The surface this nanobody covers on its target, a Sel1 repeat family protein from Nocardia, consists of strands rich in hydrophobic side chains, their neighboring loops, and a helical stretch bearing acidic residues. Every structure and outcome here is computed, and no statement about binding rests on a measurement.

Target sequence: MAGTGEANRPLAERYPGTEPVGWRGVTVHPMYSQRLGAEPTVVRLSLRAAAPPSGLLGLGIGLSVIDGYVMLRGSRLPGVDVWSDALAEGIDLRLSGTGPAAAYTLTPVWMTAAGAVESWTGNYGLVIERGTGATMVLRCSTGVGEPDFGELVVAVTATVDAAGDQDRFRSALYHLGVEAHTRGDLDQARRLWRQAADLGHAGAAYDLGVVGYRTHEFDEVQRWWRMAAEQGDSRAMAGLAEVLERRGDSEAARRWRAQAQDG

Starting nanobody: EVQLQASGGGLVQPGGSLRLSCAASGITLSEYMMSWYRQAPGKQREVVATITARGSPLYQDSVEGRFTISRDMAKNTVYLQMNSLKPEDTAVYFCNARDAFLAEVQYWGQGTQVTVSS

Backbone model:
């Protein structure tokens, strides 16, 4: 693909499929890709640096999952965008594969002054570097202007969600949510519980359902209690049965109620 | 159901001030990027100010220093304080909520007219 005339084309038009290109002595990738195994993987994204082109309303990382999903607020999604303010705090995303070719990709995304979310265009790309330990560093150029791989720098660490360390982390998030709830800061309690639940904490999902039930948010309650019930929380099984019956799905309600009694 | 209720528009003289409000229901402001857009006659809709899910504001160059976007988490309401208004600020103003993680998921409020005229 690279030829004499291609030196003037935007990088997005130069990538051969998903393969990198050379640019001024540097290997530039159209995306960062990693395989997903059978076990869930927690991907942590954190901001190292940002120097966005002027005029952008947003700068971030688009995550896509191939033959799998990412958990967000109790839903299984094919992808999410993570913007620089969330990256600055650091964010953990729980990914699962559903087949042998499962993978996730990361690319820069940006929001124009007109409010359009863009990716895959112009001089976008990534320079991929190894950081300390298992961390990878993605130096990203947006599609705006000349290539500049200092515009967004993100650290990526992926950990298979095995028993132990991830259990302690999501338990800590849950506990912080309980403390916030005790202080009356319901907004923070819900935020922390949503993070813990998306990382696999059944108790947080149950408590989110309790809060949502009080405010009649039954679509959300059903999603949270289904998540907790699928992880064996018998309180959530009973609660899910009640919500399903209220919504007219008596057959599903009976099945969950029976399972709650067996557990 | 998500609903965005924008209010606060009106007629004001150049140099005057207005405060727009956008009361949200069905969403939590900590999970949405909230924006004010405007559309002047014969022009395309453009973003004026935005506040991220984590509270970081951003402004169009033409309004920076004159407009302030803010939010009240307890009231689930977003505000646009517009000072030093100019005739070129005349437009219908719209509140927009965009999911912080799902860029295609967004909601619009009804417009509120702002007119700056002598």
């Amino acid at each position: 693909m690279a030829g004499t005339g291609e030196a003037n084309r935007p990088l997005a038009e130069r990538y051969p499929g998903t393969e990198p290109v050379g640019w001024r002595g540097v290997t530039v990738h159209p995306m960062y890709s990693q395989r997903l195994g059978a076990e869930p993987t927690v991907v942590r994204l954190s901001l190292r640096a940002a120097a966005p082109p002027s005029g952008l309303l947003g700068l971030g990382i688009g995550l896509s999952v191939i033959d799998g999903y990412v958990m967000l607020r109790g839903s299984r999604l094919p992808g999410v965008d993570v913007w620089s303010d969330a990256l600055a705090e650091g964010i953990d995303l729980r990914l699962s594969g559903t087949g042998p070719a499962a993978a996730y990709t990361l690319t820069p995304v940006w929001m124009t002054a007109a409010g359009a979310v863009e990716s895959w265009t112009g001089n976008y790309g990534l320079v991929i570097e190894r950081g300390t330990g298992a961390t990878m560093v993605l130096r990203c150029s947006t599609g705006v202007g000349e290539p500049d791989f200092g515009e967004l720098v993100v650290a990526v660490t992926a950990t298979v969600d095995a028993a132990g360390d991830q259990d302690r982390f999501r338990s800590a998030l849950y506990h912080l949510g309980v403390e916030a709830h005790t202080r009356g800061d319901l907004d923070q309690a819900r935020r922390l519980w949503r993070q813990a639940a998306d990382l696999g904490h059944a108790g947080a999902a149950y408590d989110l359902g309790v809060v949502g039930y009080r405010t009649h948010e039954f679509d959300e309650v059903q999603r949270w209690w289904r998540m907790a019930a699928e992880q064996g929380d018998s309180r959530a099984m009973a609660g899910l049965a009640e919500v399903l019956e209220r919504r007219g799905d008596s057959e599903a309600a009976r099945r969950w109620r029976a399972q709650a009694q067996d557990g | 159901e998500v609903q965005l209720q924008a209010s606060g528009g009106g007629l004001v003289q150049p140099g005057g001030s207005l405060r727009l409000s956008c009361a949200a229901s069905g969403i939590t402001l900590s999970e949405y990027m909230m924006s004010w857009y405007r559309q002047a006659p014969g022009k395309q809709r453009e973003v004026v100010a935005t506040i991220t899910a984590r509270g970081s504001p951003l402004y169009q160059d033409s309004v920076e220093g004159r407009f302030t976007i803010s939010r009240d988490m307890a009231k689930n309401t977003v505000y646009l304080q517009m000072n030093s208004l100019k005739p070129e600020d005349t437009a219908v103003y719209f509140c927009n909520a965009r999911d912080a993680f799902l860029a295609e998921v967004q909601y619009w409020g009804q417009g509120t007219q702002v007119t700056v005229s002598s």

Residues are numbered sequentially along each chain, not by an antibody scheme. Each candidate mutates the incumbent, the best design so far, and is compared with it.

## Candidate 1

Q: The binder's R54, in CDR2, lies against target D85 and forms a salt bridge with E89. Its A103, in CDR3, rests on target V117. What do R54F and A103S do together?

A: The pair is predicted to be advantageous and is carried forward. F54 gives up the salt bridge and a backbone hydrogen bond to D85, but lies along target D85, A86 and E89. S103 keeps V117 and adds a hydrogen bond to target D81, while binder A100 loses one to W83. Either the ring's packing or the new hydroxyl could account for the gain.

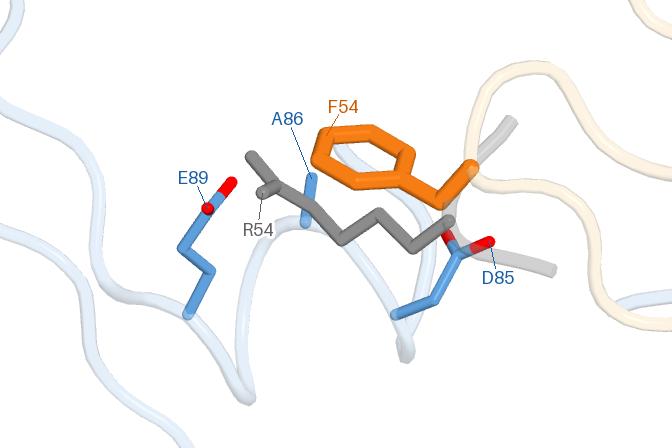
R54F beside target D85, A86 and E89, with the old side chain gray, the new one orange and target residues blue. Dashes in these pictures mark polar contacts in a single prediction; the text follows the consensus of the predictions, so the two can differ.

## Candidate 2

Q: Binder F54 covers target D85, A86 and E89, S56 only grazes D85, and L102 in CDR3 leans on target L77. How does the combination of F54Y, S56T and L102I fare?

A: The calculation favors it, making it the incumbent. Y54 adds a hydrogen bond to E89, T56 stays marginal, and I102 reaches target L72 as well as L77. Binder F101 also picks up target A86. Fuller hydrophobic packing may help, though no mutation can be credited alone.

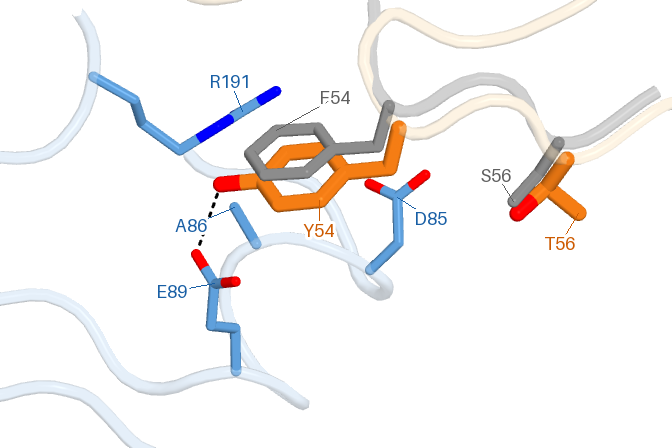
F54Y and S56T with target D85, A86, E89 and R191.

## Candidate 3

Q: In CDR3, F101 nestles among target L72, V80, A86 and I91 and pairs its backbone with D81. Binder S103 hydrogen-bonds to D81 and touches V117. What follows from F101H with S103D?

A: These mutations are predicted to be severely damaging, and the incumbent stays. The nanobody cannot be placed reliably, so there are no new contacts to read. Plausibly, histidine is too polar for the hydrophobic pocket, aspartate repels D81, or both.

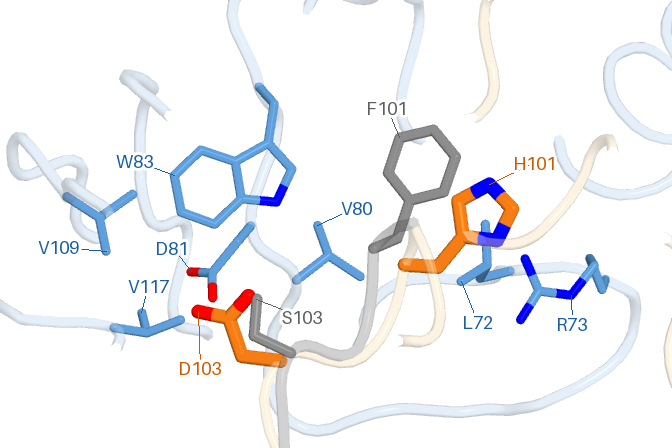
F101H and S103D laid onto the earlier design's pose, near target L72, V80, D81 and V117.

## Candidate 4

Q: Binder T50, in CDR2, just brushes target L57, while S103 meets D81 and V117. What happens with T50I and S103I?

A: The calculation strongly disfavors the pair, which is dropped. No dependable binding pose emerges. Isoleucine at 103 is bulkier and lacks the hydroxyl that bonded to D81, a possible cause, but T50I may contribute too.

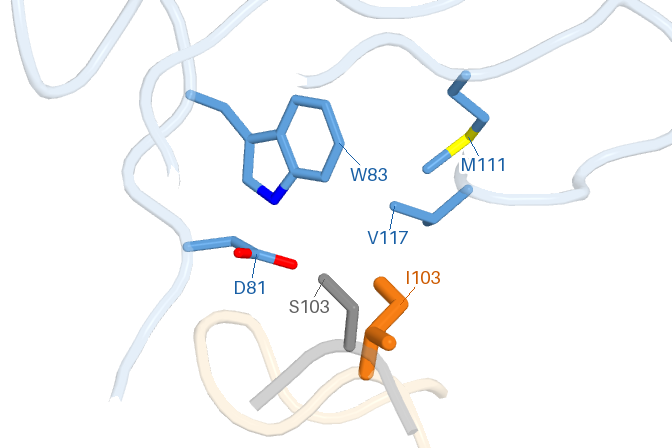
S103I with target D81, W83, M111 and V117.

## Candidate 5

Q: The binder's T52, in CDR2, makes a hydrogen bond to target D85. What is the effect of T52H?

A: This mutation is predicted to be advantageous and joins the incumbent. H52 hydrogen-bonds to the backbone of target L57 and packs against W83 and D85. The imidazole probably suits this spot because it offers both a flat packing face and a polar edge.

Other contacts shift too. Binder M33 gains target W83, R98 gains V117, and the Y54 backbone bonds to D85. Meanwhile, binder E31 loses a salt bridge to target R73, Y54 loses its hydrogen bond to E89, and F101 leaves A86.

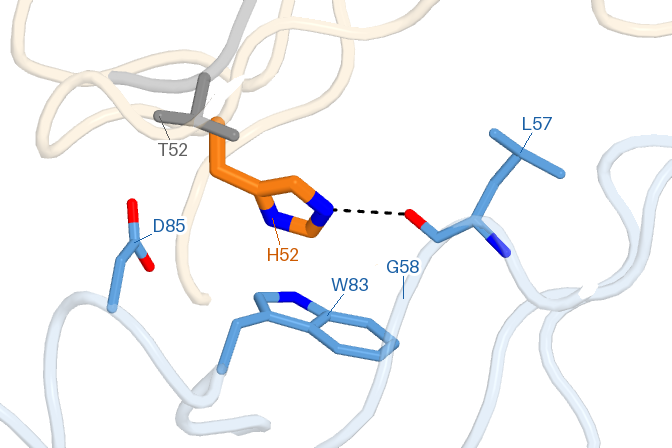
T52H among target L57, G58, W83 and D85.

## Candidate 6

Q: Binder I102 sits against target L72 and L77. How does I102V compare?

A: It is predicted to be tolerated, with no real change, so I102 is retained. V102 makes only glancing contact with the leucines, suggesting that tight packing here is not essential.

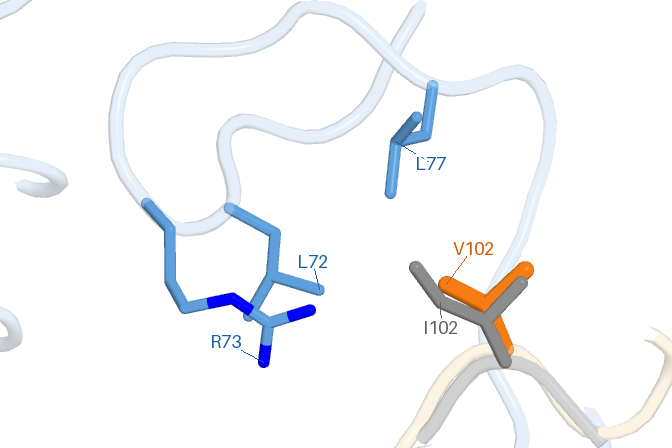
I102V next to target L72, R73 and L77.

## Candidate 7

Q: The binder's T56, in CDR2, hardly reaches target D85. What does T56R do?

A: The calculation neither favors nor disfavors it, and T56 remains. R56 hydrogen-bonds to target S84 and lies against D85. These added contacts bring no predicted benefit, perhaps because ordering a long, flexible side chain costs as much as they return.

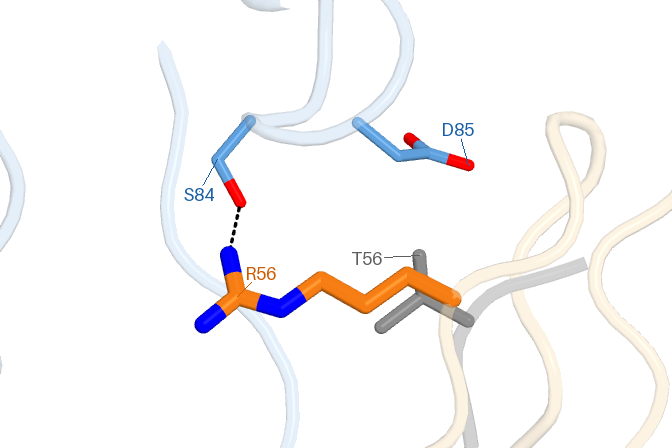
T56R with target S84 and D85.

## Candidate 8

Q: Binder Y54 lies along target D85, A86 and E89, with its backbone hydrogen-bonded to D85. What comes of Y54Q?

A: Glutamine is predicted to be tolerated without improving on the incumbent, which stands. Q54 keeps the backbone bond and the packing on D85 and E89 but lets go of A86, while binder T50 gains target M111. An aromatic ring seems unnecessary here.

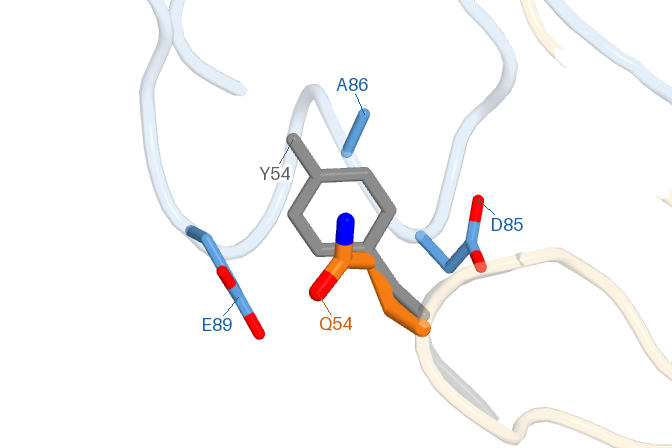
Y54Q beside target D85, A86 and E89.

## Candidate 9

Q: With the incumbent's Y54 still resting on target D85, A86 and E89, how does Y54F fare?

A: The prediction is essentially unchanged, and tyrosine is kept. F54 reproduces both the packing and the backbone bond to D85. The hydroxyl appears dispensable, consistent with its bond to E89 having vanished when H52 arrived.

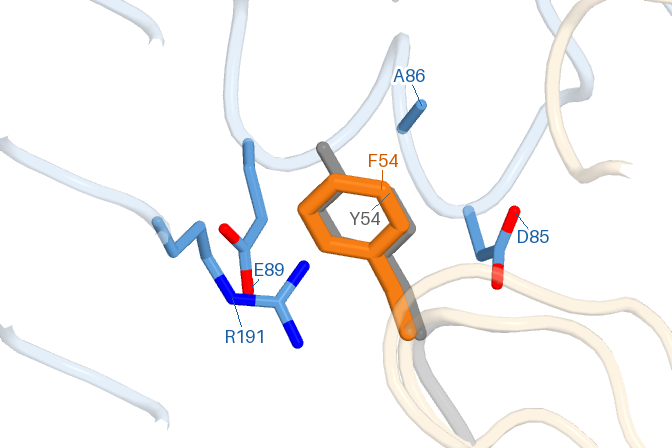
Y54F with target D85, A86, E89 and R191.

## Candidate 10

Q: Among the target residues that binder Y54 touches, D85 and E89 are acidic. What does Y54K bring?

A: Lysine is predicted to be tolerated, leaving the incumbent in place. K54 preserves the existing contacts and forms a salt bridge with E89, while binder E31 loses its bridge to target R194. Tyrosine, glutamine, phenylalanine and lysine all keep the backbone bond to D85, which may matter more than the side chain does.

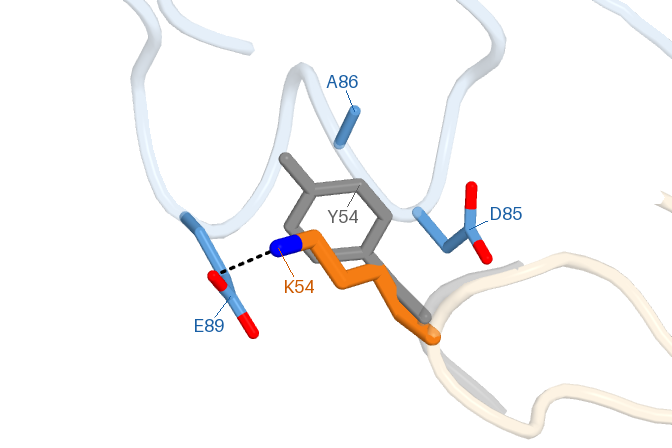
Y54K beside target D85, A86 and E89.

## Candidate 11

Q: Binder G55, in CDR2, skims target D85. F101 occupies the pocket of target L72, V80, V82 and I91, its backbone bonded to D81. What is the result of G55K with F101L?

A: The pair is strongly disfavored by the calculation and is set aside. K55 finds no lasting partner, yet L101 retains the pocket contacts and backbone bond. Binder R98 even gains target M111, and S103 adds packing on D81 and a hydrogen bond to W83.

The contacts do not explain the decline. Leucine may fill the pocket less completely, or the CDR2 turn may need a backbone shape that glycine adopts most easily.

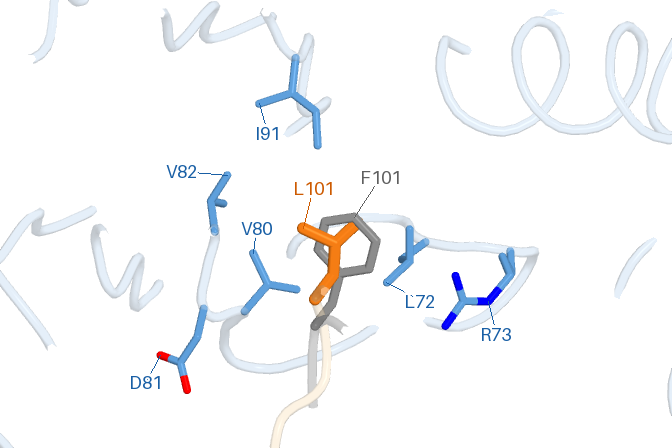
F101L among target L72, R73, V80, D81, V82 and I91.

## Candidate 12

Q: Binder T50 lightly touches target L57 and M111, and S103 bonds to D81 beside V117. How do T50M and S103I perform?

A: They are predicted to be damaging and are not kept. M50 packs on M111, and I103 on D81, W83 and V117, without serine's hydrogen bond. In the binder's framework, Y37 loses target G115, and V47 loses both its packing and its backbone bond with A113.

The added bulk may push the framework away from the target. Both candidates containing S103I fall behind, but each also changes position 50, so the cause remains open.

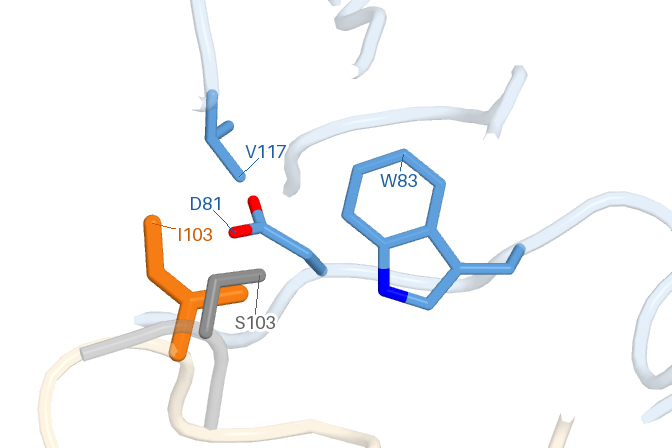
S103I with target D81, W83 and V117.

## Candidate 13

Q: The incumbent's I102 contacts target L72 and L77. What does I102G do?

A: Glycine is predicted to be highly damaging, so isoleucine stays. The complex has no trustworthy pose. Since valine is tolerated with little contact, lost packing is unlikely to be the whole reason. Glycine may also loosen the CDR3 backbone that positions binder F101 and S103.

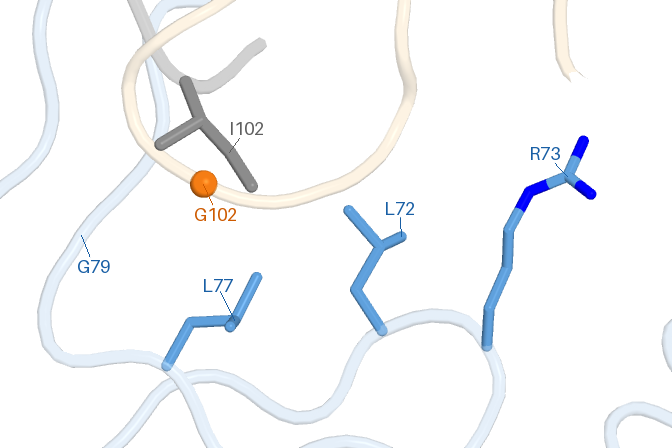
I102G near target L72, R73, L77 and G79.

## Candidate 14

Q: Binder M33, in CDR1, rests on target W83 and M111. In CDR3, R98 bonds to the backbone of target G115 and touches V117, while D99 forms a salt bridge with R73. What follows from M33R, R98H and D99T?

A: The calculation heavily disfavors this set, and the incumbent holds. The nanobody's placement becomes uncertain. Putting a charge against a hydrophobic patch, shortening the reach toward G115 and removing the partner of R73 could each hurt, and their effects cannot be separated.

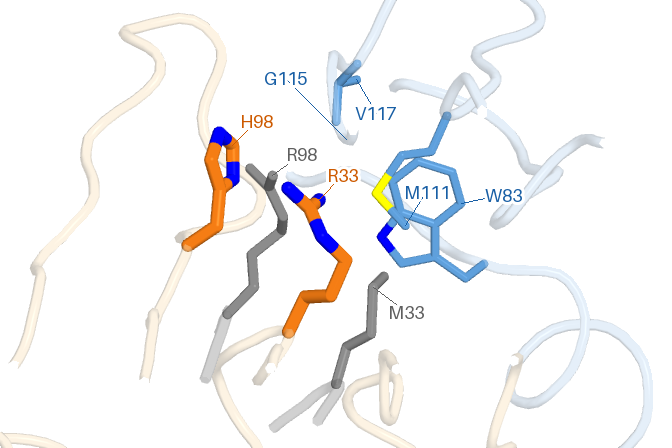
M33R and R98H with target W83, M111, G115 and V117.

## What the target wants

The best design is candidate 5, which carries T52H, R54Y, S56T, L102I and A103S. The calculation favors it by a wide margin over the start and models its interface confidently.

Final nanobody: EVQLQASGGGLVQPGGSLRLSCAASGITLSEYMMSWYRQAPGKQREVVATIHAYGTPLYQDSVEGRFTISRDMAKNTVYLQMNSLKPEDTAVYFCNARDAFISEVQYWGQGTQVTVSS

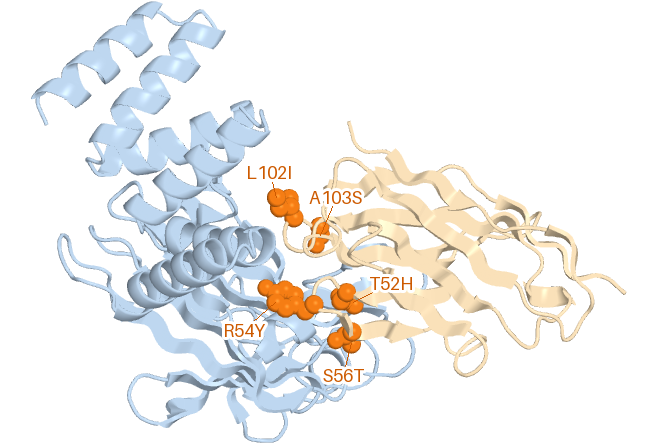
The whole final complex, with the target pale blue, the binder pale orange and the side chains that differ from the start as orange spheres.

The predictions favor a CDR3 that lies along the target's strands, with the backbones of binder A100 and F101 bonded to target W83 and D81. They support phenylalanine at 101 for the L72, V80, V82 and I91 pocket, a branched hydrophobic residue at 102, and a small hydroxyl-bearing one at 103. In CDR2, histidine at 52 is the one gain traced to a single mutation. Position 54 accepts aromatic, polar or basic side chains, and 56 takes threonine or arginine alike.

Around this core, the modelled interface rests on binder M33 against target W83 and M111, R98 reaching G115, and E31 and D99 pairing with R194 and R73. Binder Y37, V47 and L58 cover the target's G115, A113 and L57.

The predictions argue most directly against glycine at 102. On the less certain evidence of combined mutations, they also discourage replacing G55 or F101, adding bulk at 50 or 103, placing an acid beside target D81, and changing M33, R98 and D99 together.